The target is a putative transcriptional regulator from Idiomarinaceae, or possibly one domain of it: MQNAISICKAFGDETRMQIMLMLFSAEELCVCELTAALDLSQPKISRHINILRGANLVESERRGQWMFYRIASSAPAWVDALLQSEQTQFGPALMRANERLSGMASRPSCC

The starting binder is a 112-residue nanobody: EVQLVESGGGLVQAGGSLRLSCVASGIITRPNAMAWYRQPPGNERDWVATIRRSRETYADSVKGRFTVSRDNAKNTLYLQMNSLEPEDTATYYCWDLFYQIWGQGTLVTVSS

Folding the sequences together gives this model.
Amino acid sequence: MQNAISICKAFGDETRMQIMLMLFSAEELCVCELTAALDLSQPKISRHINILRGANLVESERRGQWMFYRIASSAPAWVDALLQSEQTQFGPALMRANERLSGMASRPSCC
Amino acid sequence: EVQLVESGGGLVQAGGSLRLSCVASGIITRPNAMAWYRQPPGNERDWVATIRRSRETYADSVKGRFTVSRDNAKNTLYLQMNSLEPEDTATYYCWDLFYQIWGQGTLVTVSS
Repeated sequence: MQNAISICKAFGDETRMQIMLMLFSAEELCVCELTAALDLSQPKISRHINILRGANLVESERRGQWMFYRIASSAPAWVDALLQSEQTQFGPALMRANERLSGMASRPSCC
Repeated sequence: EVQLVESGGGLVQAGGSLRLSCVASGIITRPNAMAWYRQPPGNERDWVATIRRSRETYADSVKGRFTVSRDNAKNTLYLQMNSLEPEDTATYYCWDLFYQIWGQGTLVTVSS
């Protein structure tokens, strides 16, 4: 119950919902990709990521000098169902984010 | 640019099986979440299954009968459809959640 409450509080923000939807669709992204996709500063993205990690919704993996973020493997199945359902409602916002990400002139392979 | 091409559709009798493929072409640097949708005749496009790195999820109507899988070396998404029913008749589309693109579809007809 407390885990579900903390998860719901974490989803109660437009930016965090967009981060989750980007990670749902792209499977994993680094901070520079998220800042480009959402057109927000790195400190703002990092603050939101920390909130999502605190709710056990996002996990990180270091690969070389890059930190990758993805939806936590321990996240409950109803989180996947919610994100799948929200794809249609947030479609235009996801398309704009994807356009910014695709437009990164030197998008590194973060790998 | 990235393109998706579905194949493997056809006519099958109820209780039968089919395996659909969706080949992605173009510059693909990392695996994306991929999904199958279907559009029954005269109806809207309905979600069928999504595959992400470590998770597969299914619509209730296909659980236990359909299996989504992929081969990243071939950039190919699969849908194994077993115990087919006439209500599974539809045009099946693959969807790339990251690039936000559809394939052209492959028709599956299930006769009774």

The site spans target helices carrying Phe24, Ser25, Asp80, Gln84 and Asn98, along with neighbouring loops, one bearing the acidic Glu27 and Glu28. The nanobody meets it with its three binding loops, CDR1 to CDR3, and part of its framework. Numbering runs sequentially along each chain and follows no antibody scheme. All structures and binding changes here are computed, not measured. Each mutant is made from, and compared with, the best design so far, called the current lead.

## Arg30Met

In CDR1, Arg30 forms a salt bridge with target Glu33 and lies near the like-charged target Arg107. Which way does Arg30Met shift affinity?

Downward, with a large drop predicted. The mutant cannot be placed reliably on the target, so its contacts are unknown. Losing a positive charge near an acidic patch is a plausible cause. Arg30 stays.

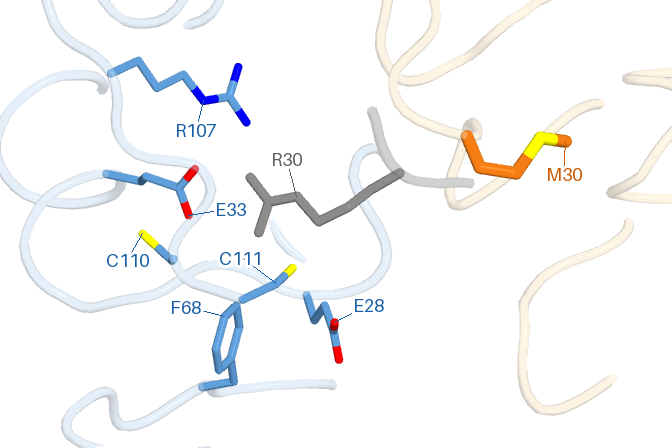
Arg30Met laid onto the earlier pose, with the old side chain gray, the new one orange, and target residues including Glu28, Glu33 and Arg107 blue. These views use one predicted model apiece and draw its polar contacts as dashes; some don't hold up in repeat predictions, and the text doesn't count them.

## Arg53Ser/Gln100Arg

Arg53 in CDR2 rests against target Glu27, hydrogen-bonds to it through the backbone and pairs with Glu28, but sits near target Arg63 and Arg70. Gln100 in CDR3 grazes target Gln87, Gly91 and Met95. Would Arg53Ser/Gln100Arg tighten or loosen the grip?

Tighten it, the model predicts, and this mutant becomes the current lead. Ser53 keeps the backbone bond and adds another hydrogen bond to target Glu27, while Arg100 extends its light contact to target Leu94 and Asn98. Reduced charge repulsion or longer reach could help, but this pair alone cannot separate them.

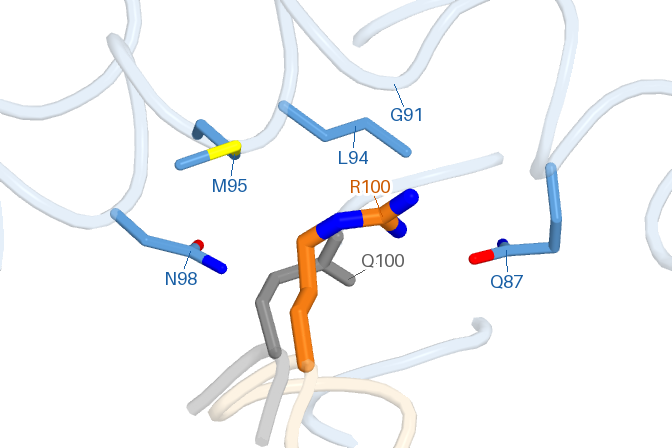
Gln100Arg beside target Gln87, Gly91, Leu94, Met95 and Asn98.

## Thr50Asp/Leu97Ile

Thr50 in CDR2 hydrogen-bonds to target Gln84, and Leu97 in CDR3 nestles against target Phe24, Ser25 and Gln87. Is Thr50Asp/Leu97Ile worth making?

Probably not; binding is predicted to fall steeply, and the pair is dropped. No dependable bound arrangement emerges. Burying a charge at 50 could be costly, as could moving the side-chain branch closer to the backbone at 97.

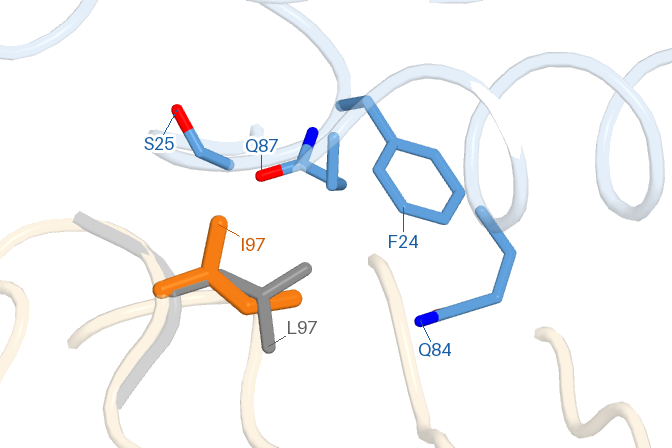
Leu97Ile laid onto the earlier pose, with target Phe24, Ser25, Gln84 and Gln87.

## Pro31Asn

Pro31 in CDR1 only brushes target Ala26 and Glu27. How should Pro31Asn rank against the current lead?

Above it in predicted binding, so Asn31 is carried forward. Its own contacts remain faint. Binder Arg30 gains a hydrogen bond to the target Glu28 backbone, while binder Ala33 loses its bond to target Glu27 and binder Phe98 its packing on target Asn98. These exchanges do not clearly explain the gain; removing a rigid proline may let the loop settle better.

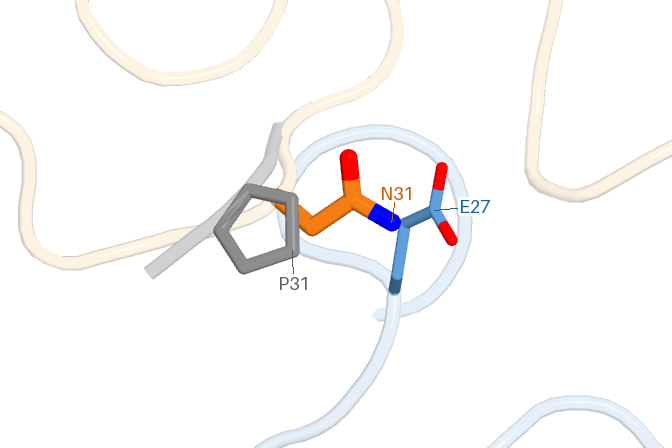
Pro31Asn next to target Glu27.

## Arg100Gln

Binder Arg100 now lies against target Leu94 and Met95. Does the reversion Arg100Gln bind better or worse?

Much worse, by prediction, so Arg100 stays. Glutamine keeps the packing on target Met95 but loses Leu94. Arginine's longer chain probably covers this hydrophobic patch better, and its charge may also help. This suggests it contributes to the earlier paired gain.

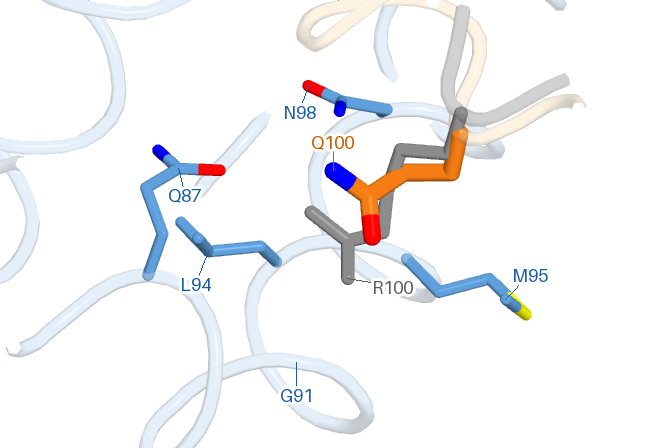
Arg100Gln among target Gln87, Leu94, Met95 and Asn98.

## Arg52Gly

Arg52 in CDR2 presses against target Phe24 and Ile71 and forms a salt bridge with Asp80. In which direction does Arg52Gly move affinity?

Sharply downward in the model, and Arg52 is kept. Glycine merely skims target Glu27, and new contacts elsewhere, including binder Thr57 on target Asp80, do not compensate. Arginine appears to do two jobs here, packing with its stem and pairing with its charged tip.

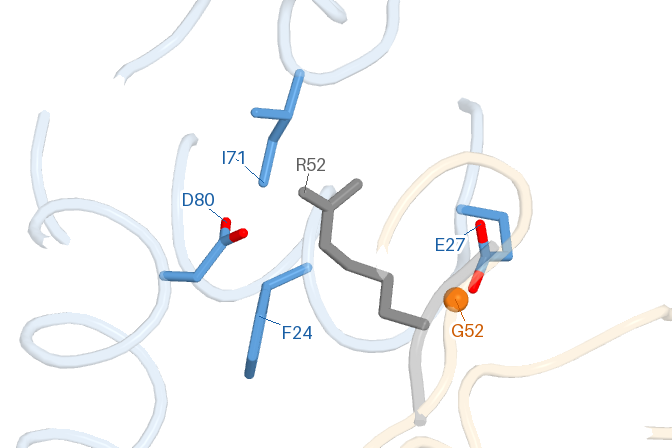
Arg52Gly with target Phe24, Glu27, Ile71 and Asp80.

## Tyr99Phe

Tyr99 in CDR3 makes only glancing contact with target Asn98. Would Tyr99Phe strengthen or weaken the hold?

Likely neither; predicted binding is about the same, and the current lead stands. Phenylalanine touches the same residue just as lightly, suggesting that the tyrosine hydroxyl adds little to the interface.

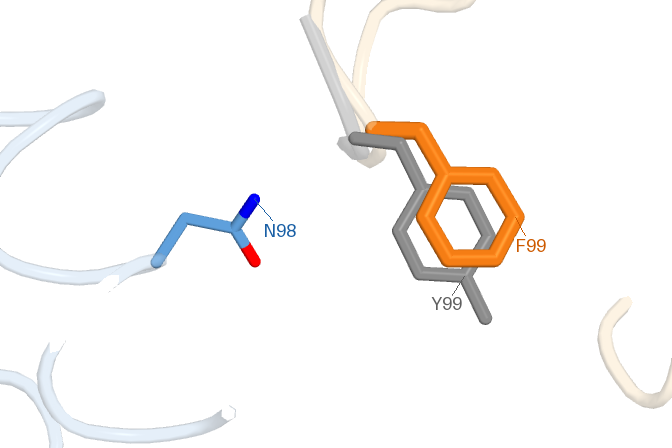
Tyr99Phe near target Asn98.

## Leu97Ala

Binder Leu97 sits against target Phe24, Ser25 and Gln87. Does Leu97Ala pay off?

Probably not; a large loss of binding is expected, and leucine stays. Alanine retains only the packing on target Ser25. Binder Ala33 picks up target Phe24, but binder Thr50 and Arg52 lose their packing on target Phe24 and Ile71, respectively. The small side chain probably leaves a gap in the middle of the interface.

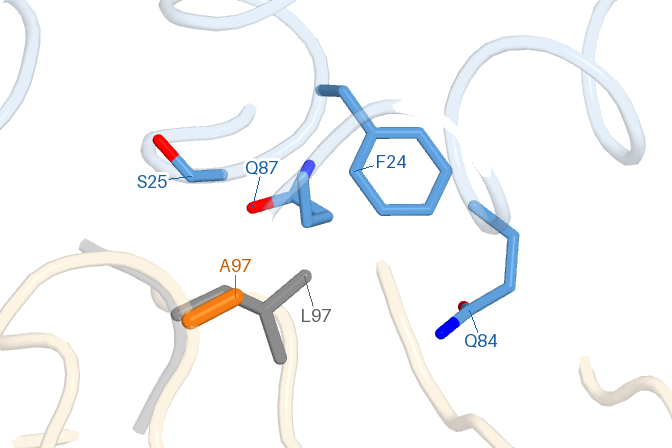
Leu97Ala facing target Phe24, Ser25, Gln84 and Gln87.

## Thr57Ile

Thr57 in CDR2 has no consistent contact with the target. Where does Thr57Ile rank against the current lead?

Higher in predicted binding, and it takes over as the current lead. Ile57 packs against target Phe24, Asp80 and Gln84, while binder Asn31 now rests on target Glu27 and hydrogen-bonds to it. A larger nonpolar side chain probably fills space along the target helix that threonine leaves open.

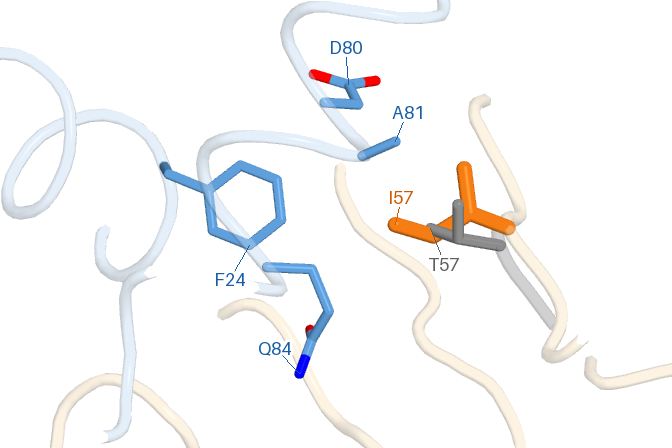
Thr57Ile alongside target Phe24, Asp80, Ala81 and Gln84.

## Thr50Val/Arg100Leu

Binder Thr50 touches target Phe24 and hydrogen-bonds to Gln84, while binder Arg100 covers target Leu94 and Met95. Is Thr50Val/Arg100Leu a better or worse binder?

Far worse, according to the model, so neither substitution is kept. Val50 packs against target Phe24 and Gln84 without the hydrogen bond, and Leu100 still meets target Leu94 and Met95. Since packing at both positions survives, the missing hydroxyl, the missing charge or both may be responsible.

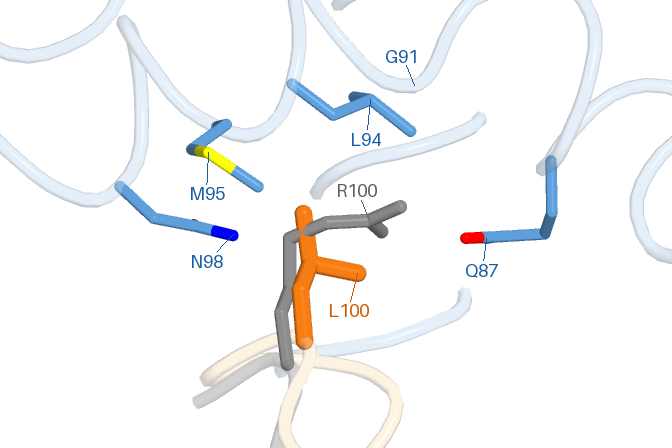
Arg100Leu with target Gln87, Leu94, Met95 and Asn98.

## Arg30Ser/Ser53Asn

In the current lead, Arg30 only grazes target Ala26, Glu28 and Leu29, and binder Ser53 brushes target Glu27. Which way does Arg30Ser/Ser53Asn push affinity?

Downward; a drop is predicted and the pair is set aside. Ser30 makes no lasting contact, Asn53 stays marginal, and binder Asn31 loses its hydrogen bond to target Glu27. Losing the charge at 30 would fit the Arg30Met result, though Asn53 may share the blame.

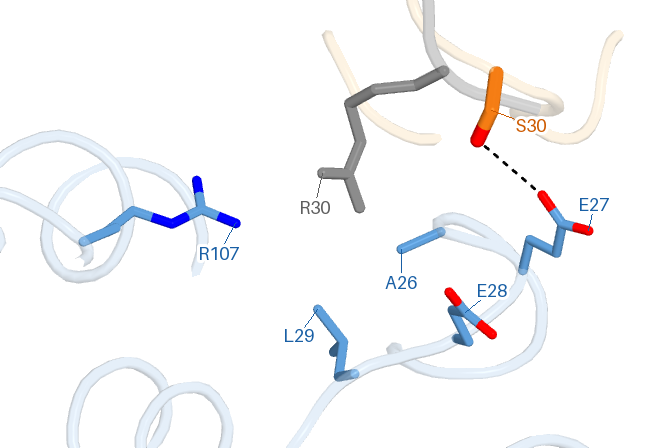
Arg30Ser near target Ala26, Glu27, Glu28, Leu29 and Arg107.

## Ile57Leu

Binder Ile57 leans on target Phe24, Asp80 and Gln84. Would Ile57Leu tighten or loosen the grip?

Neither, as modelled, and Ile57 remains. Leucine packs against target Asp80 and Ala81 instead. Nonpolar bulk against this helix seems to matter more than the particular contact with target Phe24.

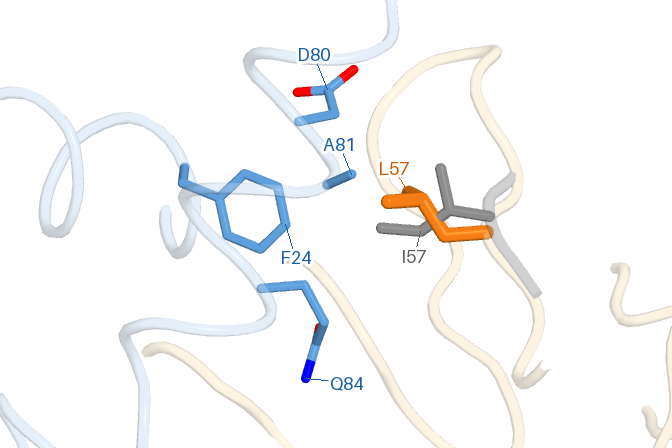
Ile57Leu beside target Phe24, Asp80, Ala81 and Gln84.

## Ser53Glu

Binder Ser53 has just a light contact with target Glu27. Is Ser53Glu worthwhile?

Not for binding; no real change is expected, and serine stays. Glu53 forms a salt bridge with target Arg70 and gains packing and a backbone hydrogen bond with target Glu27, but brings like charges together there. Binder Arg52 gains a salt bridge to that glutamate as binder Asn31 loses its hold on it. The gains and costs may simply cancel.

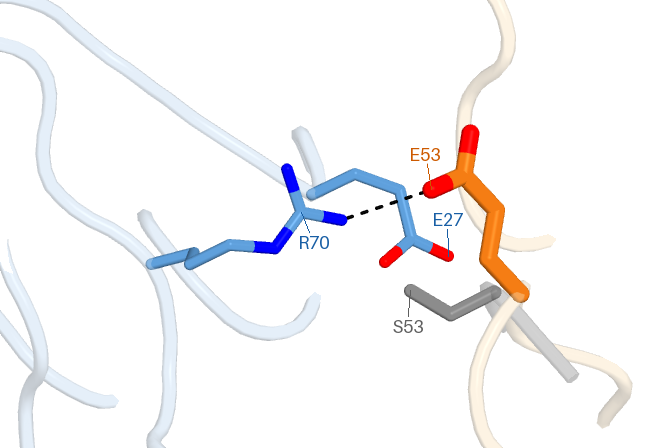
Ser53Glu with target Glu27 and Arg70.

## Leu97Lys

Binder Leu97 currently packs against target Phe24 and Ser25. How does Leu97Lys rank beside the current lead?

Far below it in computed binding, so it is discarded. Lysine keeps both contacts, adds packing on target Gln87 and hydrogen-bonds to Gln84 and Gln87. However, binder Thr50 and Phe98 lose their packing on target Phe24 and Ser25, respectively. The new bonds probably cannot repay the cost of stripping water from a charge in a space that suits leucine.

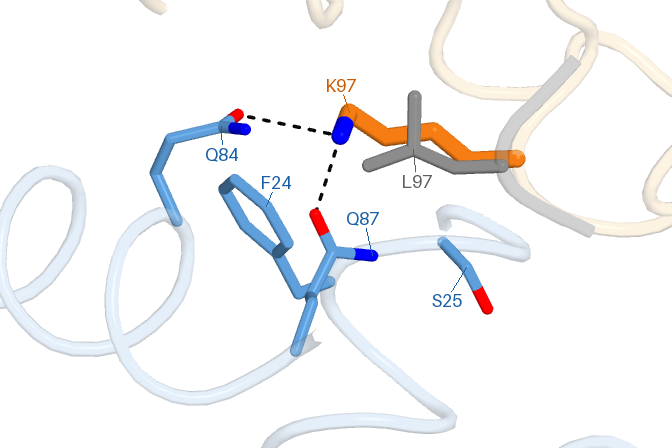
Leu97Lys among target Phe24, Ser25, Gln84 and Gln87.

## Arg55Gly/Ile57Ala

Arg55 in CDR2 hydrogen-bonds to the backbone of target Ser73 and Ala75 and forms a salt bridge with Asp80. Binder Ile57 rests on target Phe24, Asp80 and Gln84. Does Arg55Gly/Ile57Ala bind better or worse?

Much worse, the model predicts, and both old residues stay. Neither replacement holds a steady contact, and binder Asn31 and Thr50 lose contacts too. Removing a polar anchor and its neighbouring packing probably loosens CDR2, though each substitution's share is unknown.

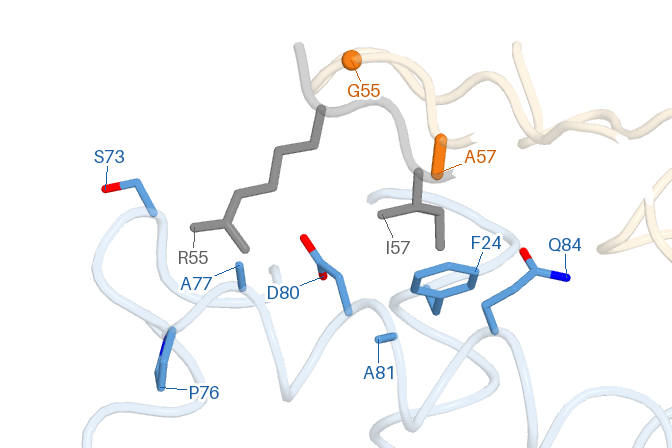
Arg55Gly/Ile57Ala with target residues including Phe24, Ser73, Asp80 and Gln84.

## Arg30Ile

Binder Arg30 skims target Ala26, Glu28 and Leu29. In which direction does Arg30Ile shift affinity?

Downward, by prediction, so arginine is retained. Ile30 finds no stable contact, and binder Asn31 loses its bond and packing with target Glu27. Arginine's faint direct contacts hardly explain this; it may act through longer-range attraction to the acidic patch or by positioning CDR1.

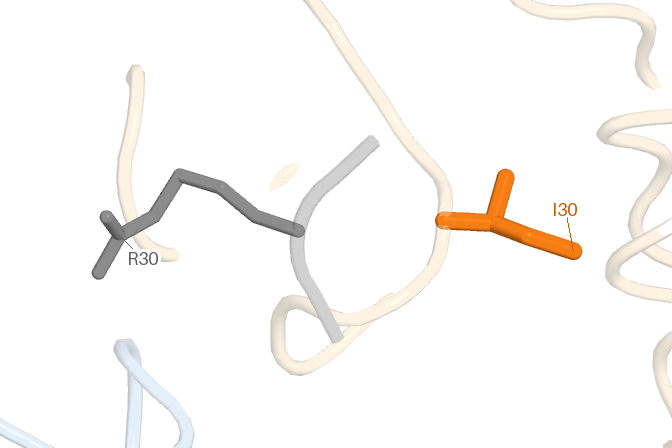
Arg30Ile with the old binder laid onto the new pose and no target residue near enough to draw.

## Arg30Val/Ser53His

Binder Arg30 and Ser53 both lightly touch the target stretch from Ala26 to Leu29. Is Arg30Val/Ser53His worth adopting?

Probably not; binding is predicted to fall heavily, and the current lead stands. His53 makes a backbone hydrogen bond to target Glu27, but Val30 has no persistent partner. Binder Asn31 loses its hold on target Glu27, and binder Arg100 its packing on target Leu94. This fits a preference for arginine at 30, although histidine may add to the loss.

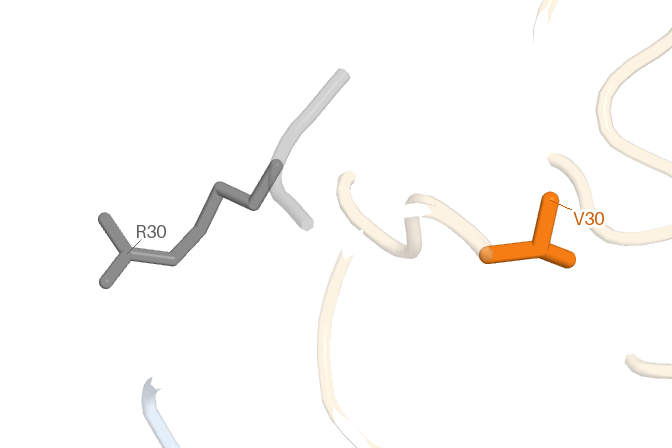
Arg30Val with the old binder overlaid on the new pose and no target residue close enough to show.

## Asn31His/Ile57Arg

Binder Asn31 packs against and hydrogen-bonds to target Glu27, while binder Ile57 meets target Phe24, Asp80 and Gln84. Where does Asn31His/Ile57Arg rank?

Below the current lead in predicted binding, so it is not kept. His31 only brushes target Ala26 and Glu27, and Arg57 packs against target Asp80 and Ala81 without a salt bridge. Leucine makes those same contacts at no predicted cost, so the cause may be an unpaired charge at 57, the substitution at 31, or both.

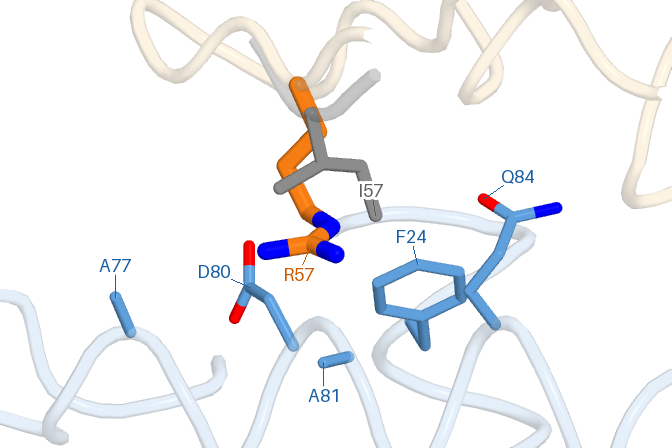
Ile57Arg beside target Phe24, Ala77, Asp80, Ala81 and Gln84.

## Arg52Leu

Binder Arg52 lies against target Phe24 and Ile71 and pairs with Asp80. Does Arg52Leu bind better or worse than the current lead?

Worse, as modelled, and Arg52 stays. Leucine keeps target Phe24 but loses Ile71 and the salt bridge, and binder Asn31 lets go of target Glu27. The penalty is milder than glycine's on an earlier lead, suggesting that nonpolar packing replaces part of arginine's role.

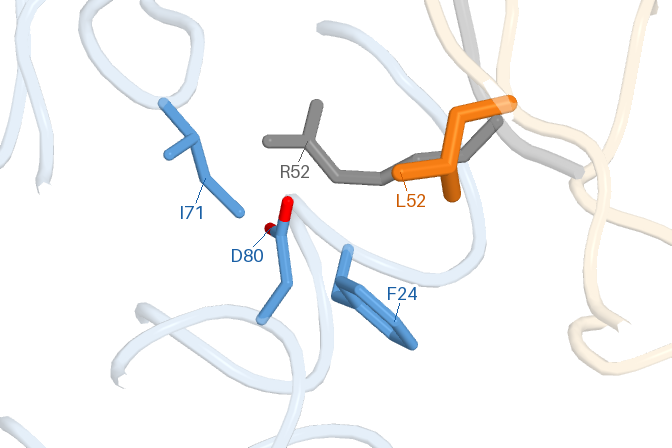
Arg52Leu with target Phe24, Ile71 and Asp80.

## What does this target want from a binder?

The best design carries Pro31Asn/Arg53Ser/Thr57Ile/Gln100Arg. Its interface is modelled with confidence, and it is predicted to bind far better than the start.

Its sequence is: EVQLVESGGGLVQAGGSLRLSCVASGIITRNNAMAWYRQPPGNERDWVATIRSSREIYADSVKGRFTVSRDNAKNTLYLQMNSLEPEDTATYYCWDLFYRIWGQGTLVTVSS

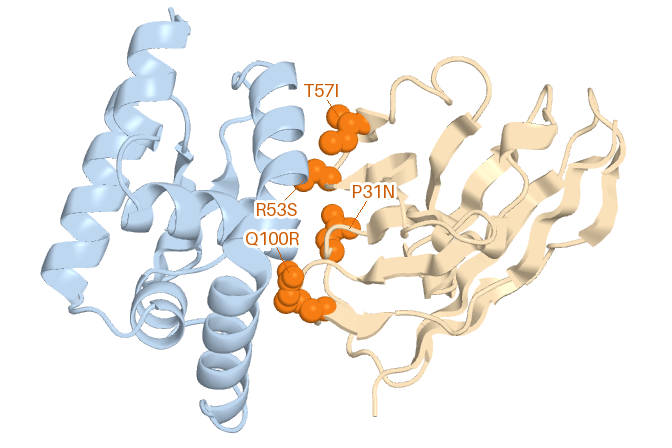
The whole final complex, with the target pale blue, the binder pale orange and side chains that differ from the start as orange spheres.

The predictions favor close packing around target Phe24 and Ser25, with leucine at binder position 97, and isoleucine or leucine at 57 against the neighbouring helix. They favor arginine at binder position 52 to pair with target Asp80, at 100 over target Leu94 and Met95, and at 30 near the acidic loop. Asparagine is preferred to proline at 31.

Binder Thr50 and Arg55 supply hydrogen bonds that look worth keeping, though both are changed only in double mutants. Binder Ala33, Tyr37, Trp47 and Phe98 also line the modelled interface but go untested. Position 53 accepts serine or glutamate, and 99 accepts tyrosine or phenylalanine.

The predictions argue against shrinking or charging position 97, replacing the arginines at 30, 52 and 100, or trimming 55 and 57 together. Extra hydrogen bonds or salt bridges alone do not ensure better predicted binding; the side chain also has to suit its surroundings.